Student: A phenylalanine on the target meets all three helices of this 64-residue minibinder. The target is an SDR family NAD(P)-dependent oxidoreductase from Myxococcia, possibly just one domain of it.

Target sequence: MSALEGKLAVVTGATSGIGAALVDRLTARRDRGADMPDVSDDERSRSERYLDELFGPGAGACHSAFLDRLPPPLRDMLHGYHVLESDTRHLSIAENYLLGMTVLCAQRSWGPAAMFAKTLVHLGVPRAKLLEAIARLAMWVGGITAAEAASHIQRALAEYDQHGPASLDAWFPKVAP

Starting binder: MLDLDVFKEIKDKNARANLIFFQVLKFQQLLKDFKRRPFPGIEESEVEAIYKEFVKEARELLKE

Predicted starting complex, target first:
């Protein structure tokens, strides 16, 4: 139980760099051989329900089917990454996404933050709540960063008003060379 | 070659696009983590190639 509790704490990502900690844990397990355990059926079911709530019925199963077609190292890492994101027991999905939006703003990850904001409004979270969370962010990251976040989030909300939660023109203008 | 046909099972085009955008975000986050700490079994260039192919195929799928 103690070793499992330590692993659960790492998987739930209590610290900065949650993705890196999860990758390290999954990579270390994979280095020990082909019999490394996969995500449990319960964890997979929870992860799929999480995506169904965010994106509608069937989203979770569809996402899992896509991941299962990736090369095994990526498949396993992305399943584990998703389990960590969806393993919230005391926070609602909306609360988890609000937390994620503020963290992404603090990291100045504006595209992902905008996507989280659109998802939150789609889920019915009041816009005043998003804007208050950004205002509170000034206490932790300073007023300049919070003002920049407010600008990006308000633009995302305007795009949502025009196009809904998924705007092809607003989010994927870039082509990675 | 990546096969994104599984995403066509989601008939609501906005929901389909949102799920695809979610996966693009996960690839971007994974690439940042991979550059800081590579993991065995796959090379960074292969991860980058898979990401680029996903974006390319996703753009084609979402044009519908």
């Amino acid at each position: 139980m103690s070793a499992l509790e330590g692993k659960l704490a790492v998987v739930t990502g209590a610290t900065s760099g949650i993705g890196a900690a999860l990758v390290d844990r999954l990579t270390a397990r994979r280095d020990r051989g082909a019999d490394m355990p996969d995500v449990s059926d319960d964890e997979r079911s929870r992860s799929e329900r999480y995506l169904d709530e965010l994106f509608g019925p069937g989203a979770g199963a569809c996402h899992s089917a896509f991941l299962d077609r990736l090369p095994p190292p990526l498949r396993d890492m992305l399943h584990g990454y998703h389990v960590l994101e969806s393993d919230t027991r005391h926070l609602s999905i909306a609360e988890n996404y609000l937390l994620g939006m503020t963290v992404l703003c603090a990291q100045r990850s504006w595209g992902p933050a905008a996507m989280f904001a659109k998802t939150l409004v789609h889920l019915g979270v009041p816009r005043a709540k998003l804007l208050e969370a950004i205002a509170r962010l000034a206490m932790w990251v300073g007023g300049i960063t919070a003002a920049e976040a407010a600008s990006h989030i308000q633009r995302a909300l305007a795009e949502y008003d025009q196009h809904g939660p998924a705007s092809l023109d607003a989010w994927f203008p870039k082509v990675a060379p | 070659m990546l096969d994104l046909d599984v995403f066509k099972e989601i008939k609501d085009k906005n929901a389909r696009a949102n799920l695809i955008f979610f996966q693009v975000l996960k690839f971007q986050q994974l690439l940042k983590d991979f550059k800081r700490r590579p993991f065995p079994g796959i090379e960074e260039s292969e991860v980058e190639a898979i990401y680029k192919e996903f974006v390319k195929e996703a753009r084609e799928l979402l044009k519908e």

How do they fit together?

Tutor: All structures and binding outcomes here are computed predictions, not experimental measurements. Your phenylalanine is the target's F66, touched by the binder's V6, F7, Q23, F27 and F54. The binder's second helix supplies much of the interface. Each mutation is made in the template, meaning the best binder so far.

Student: Is R59->K enhancing, neutral or detrimental for affinity?

Tutor: Neutral, by prediction, so the template stays. In the binder's third helix, R59 rests against the target's F172 and hydrogen-bonds to its backbone. Lysine keeps the packing without the bond, which suggests that this bond contributes little.

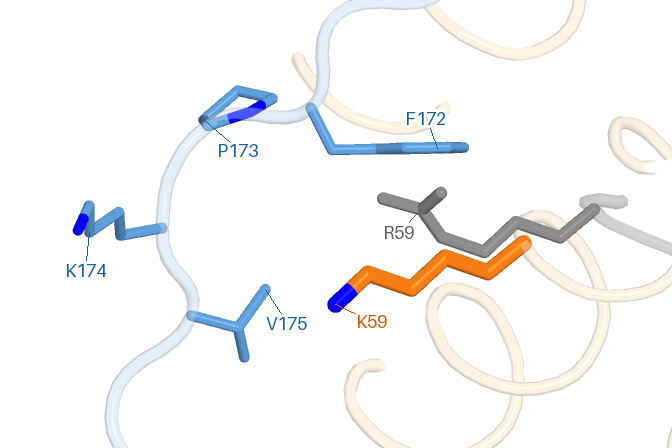
R59->K beside target F172, P173 and K174, with the old side chain gray, the new one orange and target residues blue. In every panel, a dashed line is a polar contact in that particular model; some don't hold up in repeat predictions, and the text doesn't count them.

Student: Does K52->Y help, hurt or make no difference?

Tutor: It makes no real predicted difference and is not kept. K52, also in the binder's third helix, has no steady partner. Tyrosine reaches the target's A176, but an alanine probably offers the ring too little surface to matter.

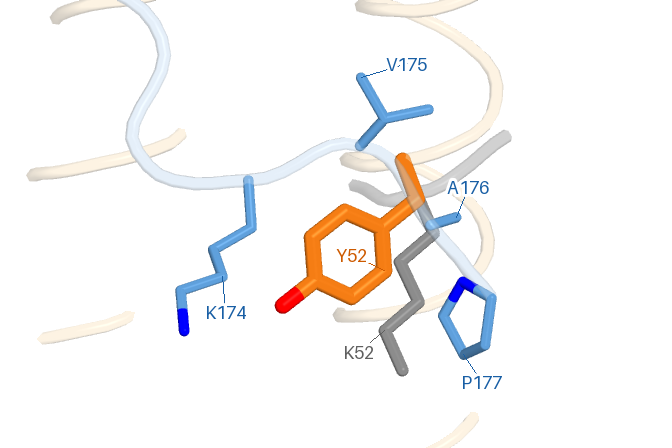
K52->Y with target K174, V175, A176 and P177.

Student: What's the likely effect of L19->K?

Tutor: Likely a loss in binding, so leucine stays. From the binder's second helix, L19 nestles among the target's F55, A59, C62 and H63. Lysine hydrogen-bonds to H63 and the A59 backbone but packs only against H63. The new bonds apparently cannot repay the lost hydrophobic contact and the cost of enclosing a charge.

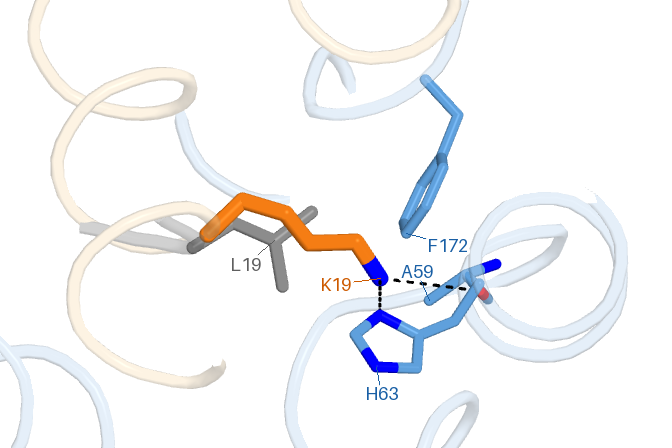
L19->K near target A59 and H63, with the old binder laid onto the new pose.

Student: Good or bad for binding: A15->R?

Tutor: Good, in the prediction, and this design becomes the template. Early in the binder's second helix, alanine only grazes the target's F55. Arginine lies against the target's F55, G56 and H122 and hydrogen-bonds to the F55 backbone. Its length and hydrogen-bond donors seem to suit a backbone carbonyl beyond alanine's reach. Nearby, binder N14 gains a hydrogen bond to target H163, and binder N18 bonds to target T119 and the M115 backbone.

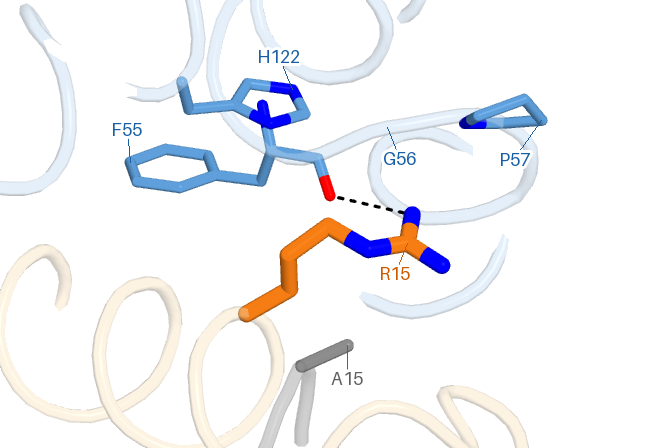
A15->R with target F55, G56, P57 and H122.

Student: How does V6->P affect affinity for the target?

Tutor: Predicted affinity increases, so P6 joins R15 in the template. In the binder's first helix, valine touches the target's A65 and F66. Proline keeps both and adds R69. Proline is often comfortable at the start of a helix, so it may also steady this stretch of backbone.

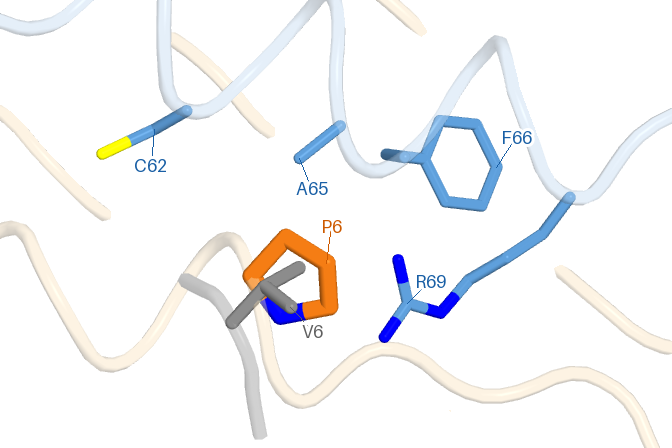
V6->P with target C62, A65, F66 and R69.

Student: How would you classify R37->D?

Tutor: Strongly detrimental, by prediction, so it is dropped. This binder loop arginine just brushes the target's T27 in the template, whereas aspartate forms a salt bridge with target R29. Far away, binder N14 loses its hold on target Y160 and H163. The local contacts don't explain the decline, but they show that a new salt bridge guarantees nothing.

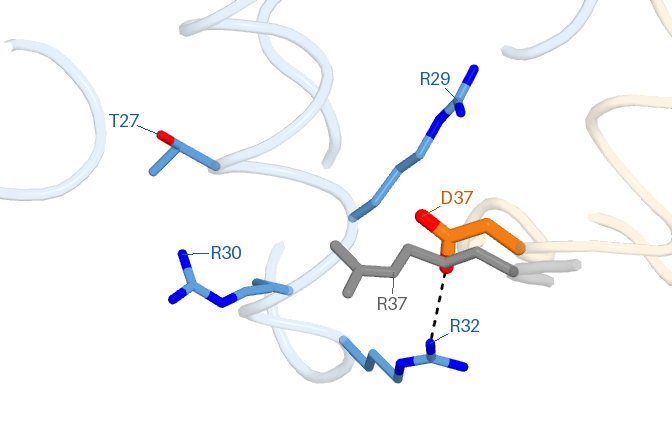
R37->D with target T27, R29, R30 and R32.

Student: How do you rate P38->W: helps, hurts or neutral?

Tutor: It hurts predicted binding badly, and proline stays. Neither residue makes a lasting target contact from this binder loop, yet the binder's N14 again loses its partners. Proline may shape the turn between the second and third helices, though the contacts alone don't establish that.

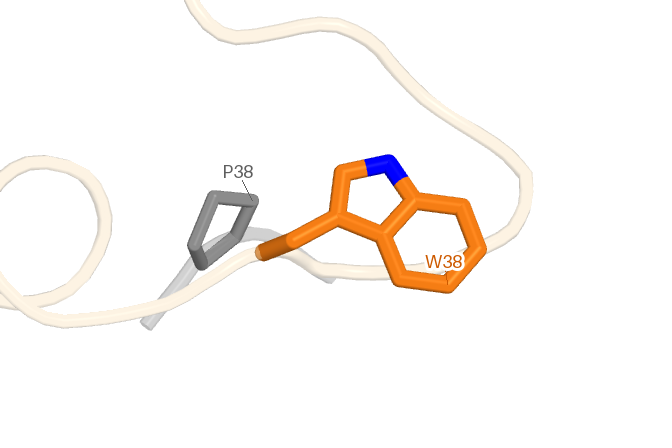
P38->W, with the old binder laid onto the new pose and no target residue close enough to draw.

Student: What is A58->G likely to do?

Tutor: Likely a large loss in binding, so the template is unchanged. Alanine in the binder's third helix skims the target's L168, and glycine gives up even that. So faint a contact hardly accounts for the result. Glycine's flexibility more plausibly weakens the helix.

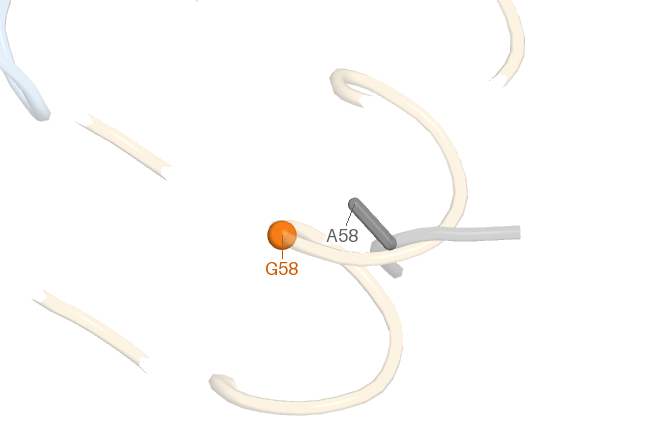
A58->G, with the old binder superimposed on the new pose and no target residue within drawing range.

Student: Is D3->E good or bad for binding?

Tutor: Very bad, as modelled, so aspartate stays. In the binder's opening loop, D3 sits against the target's R69 and forms a salt bridge with it. Glutamate has the same charge but only glances off target R69 and F66. Its extra methylene presumably puts the carboxylate out of position.

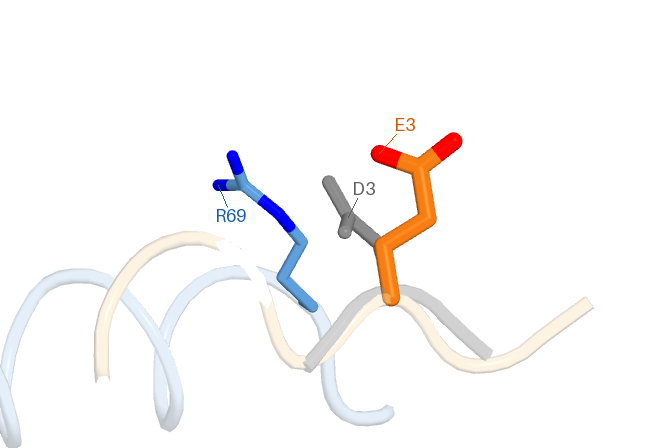
D3->E beside target R69.

Student: Evaluate the effect of N18->M on affinity.

Tutor: Computed affinity decreases sharply, and the mutation is discarded. In the binder's second helix, N18 touches the target's F55 and M115 while hydrogen-bonding to T119 and the M115 backbone. Methionine touches target F55 and H122 but cannot replace those bonds. This spot seems to need a compact amide more than extra hydrophobic surface.

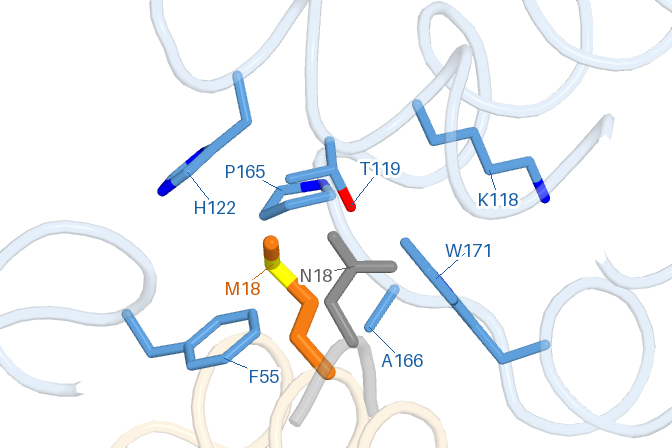
N18->M with target F55, K118, T119 and H122.

Student: Enhancing, neutral or detrimental: F54->L?

Tutor: Highly detrimental in the prediction, so phenylalanine stays. Both side chains reach the target's F66 from the binder's third helix, but with leucine the binder settles differently, and its F7 loses target H63. The larger aromatic ring may brace the helices in the arrangement that fits the site.

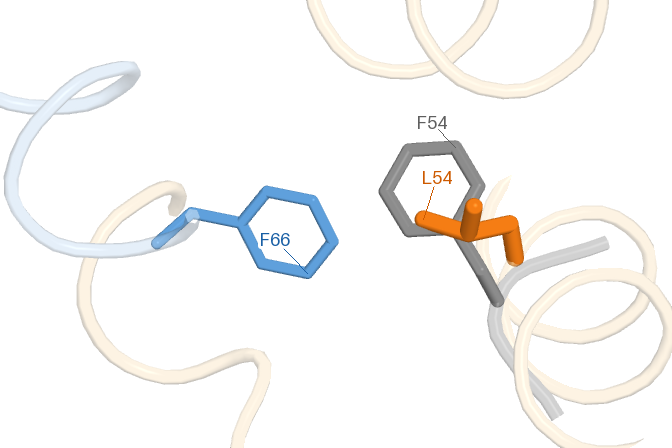
F54->L beside target F66.

Student: Does L30->N help or hurt?

Tutor: It hurts severely, by prediction, and is not carried forward. L30, in the binder's second helix, fits among the target's L74, M77, L78 and Y81. With asparagine, the binder cannot be placed reliably, so there are no new contacts to interpret. A polar amide is probably a poor match for such a hydrophobic patch.

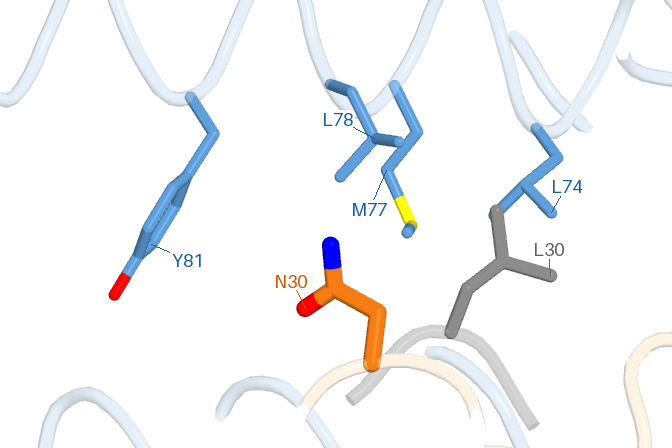
L30->N with target L74, M77, L78 and Y81.

Student: What should I expect from I10->P?

Tutor: Likely a large loss in binding, so isoleucine stays. From the loop after the binder's first helix, I10 covers the target's A59 and C62. Proline holds neither, the binder moves, and its D3 loses the salt bridge to target R69. Proline preserves the packing at binder position 6, but here it removes packing and may also distort the loop.

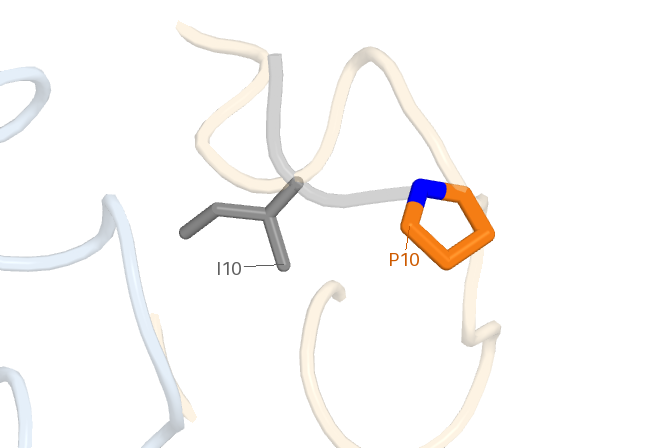
I10->P, with the old binder laid onto the new pose and no target residue near enough to show.

Student: Good or bad for binding: F22->K?

Tutor: Very bad, according to the prediction, so the template stands. Midway along the binder's second helix, F22 lies among the target's L51, F55, H82 and M115. Lysine loses H82 but gains a salt bridge to target E85 and a hydrogen bond to target Y97. As at binder position 19, polar bonds seem unable to compensate for stripping water from a charge and filling the pocket less well.

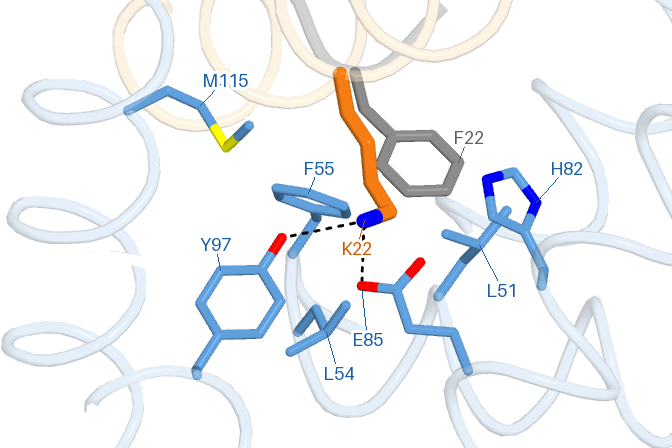
F22->K with target L51, F55, H82, E85, Y97 and M115.

Student: What does F27->W do to affinity?

Tutor: Predicted affinity decreases greatly, so phenylalanine stays. F27, in the binder's second helix, lightly touches the target's L70, L74 and L78. Tryptophan presses more fully against them, but the binder shifts, separating its E9 from target C62 and its N14 from target Y160. The bigger ring may improve the local fit at the expense of the rest.

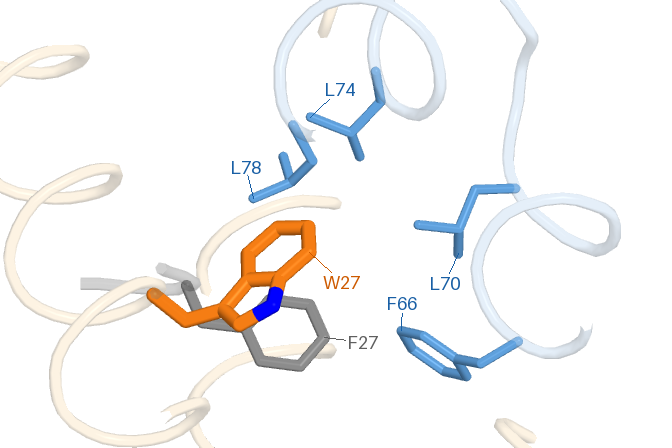
F27->W with target F66, L70, L74 and L78.

Student: Which design comes out best overall?

Tutor: The one carrying A15->R and V6->P. It is predicted to bind far better than the starting design, with a confidently modelled interface.

Final binder: MLDLDPFKEIKDKNRRANLIFFQVLKFQQLLKDFKRRPFPGIEESEVEAIYKEFVKEARELLKE

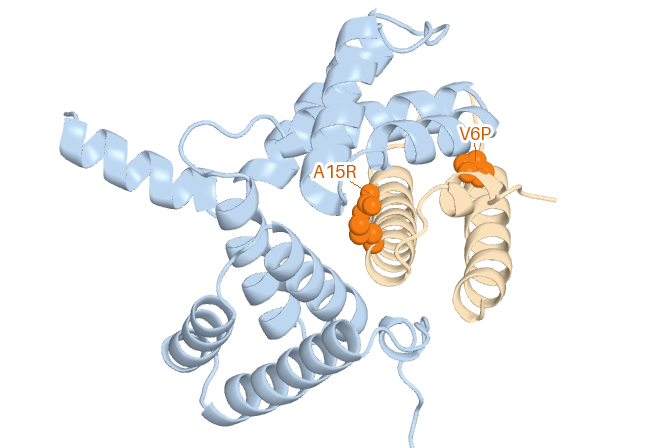
The whole final complex, with the target pale blue, the binder pale orange and the side chains from A15->R and V6->P as orange spheres.

Student: So what does this target want from a binder?

Tutor: The predictions favor a hydrophobic face on the binder's second helix, with L19 and F22 around the target's F55, and L30 against the target's L74, M77, L78 and Y81. Binder F21 and L25 extend that face toward target M115 and W171, although no mutation tests them.

Beside that face, they favor well-placed polar groups: a long hydrogen-bond donor at binder position 15 for the target backbone from F55 to P57, an amide at 18 for target M115 and T119, and a short acid at 3 for target R69. Binder P6 and an aromatic F54 suit the target's F66, while a hydrophobic I10 covers target A59 and C62.

They disfavor charged or polar side chains at binder positions 19, 22 and 30, extra bulk at 27, proline at 10 and glycine at 58. They also argue for care at the binder's R37 and P38, where a mutation can be costly even though the original residue hardly meets the target.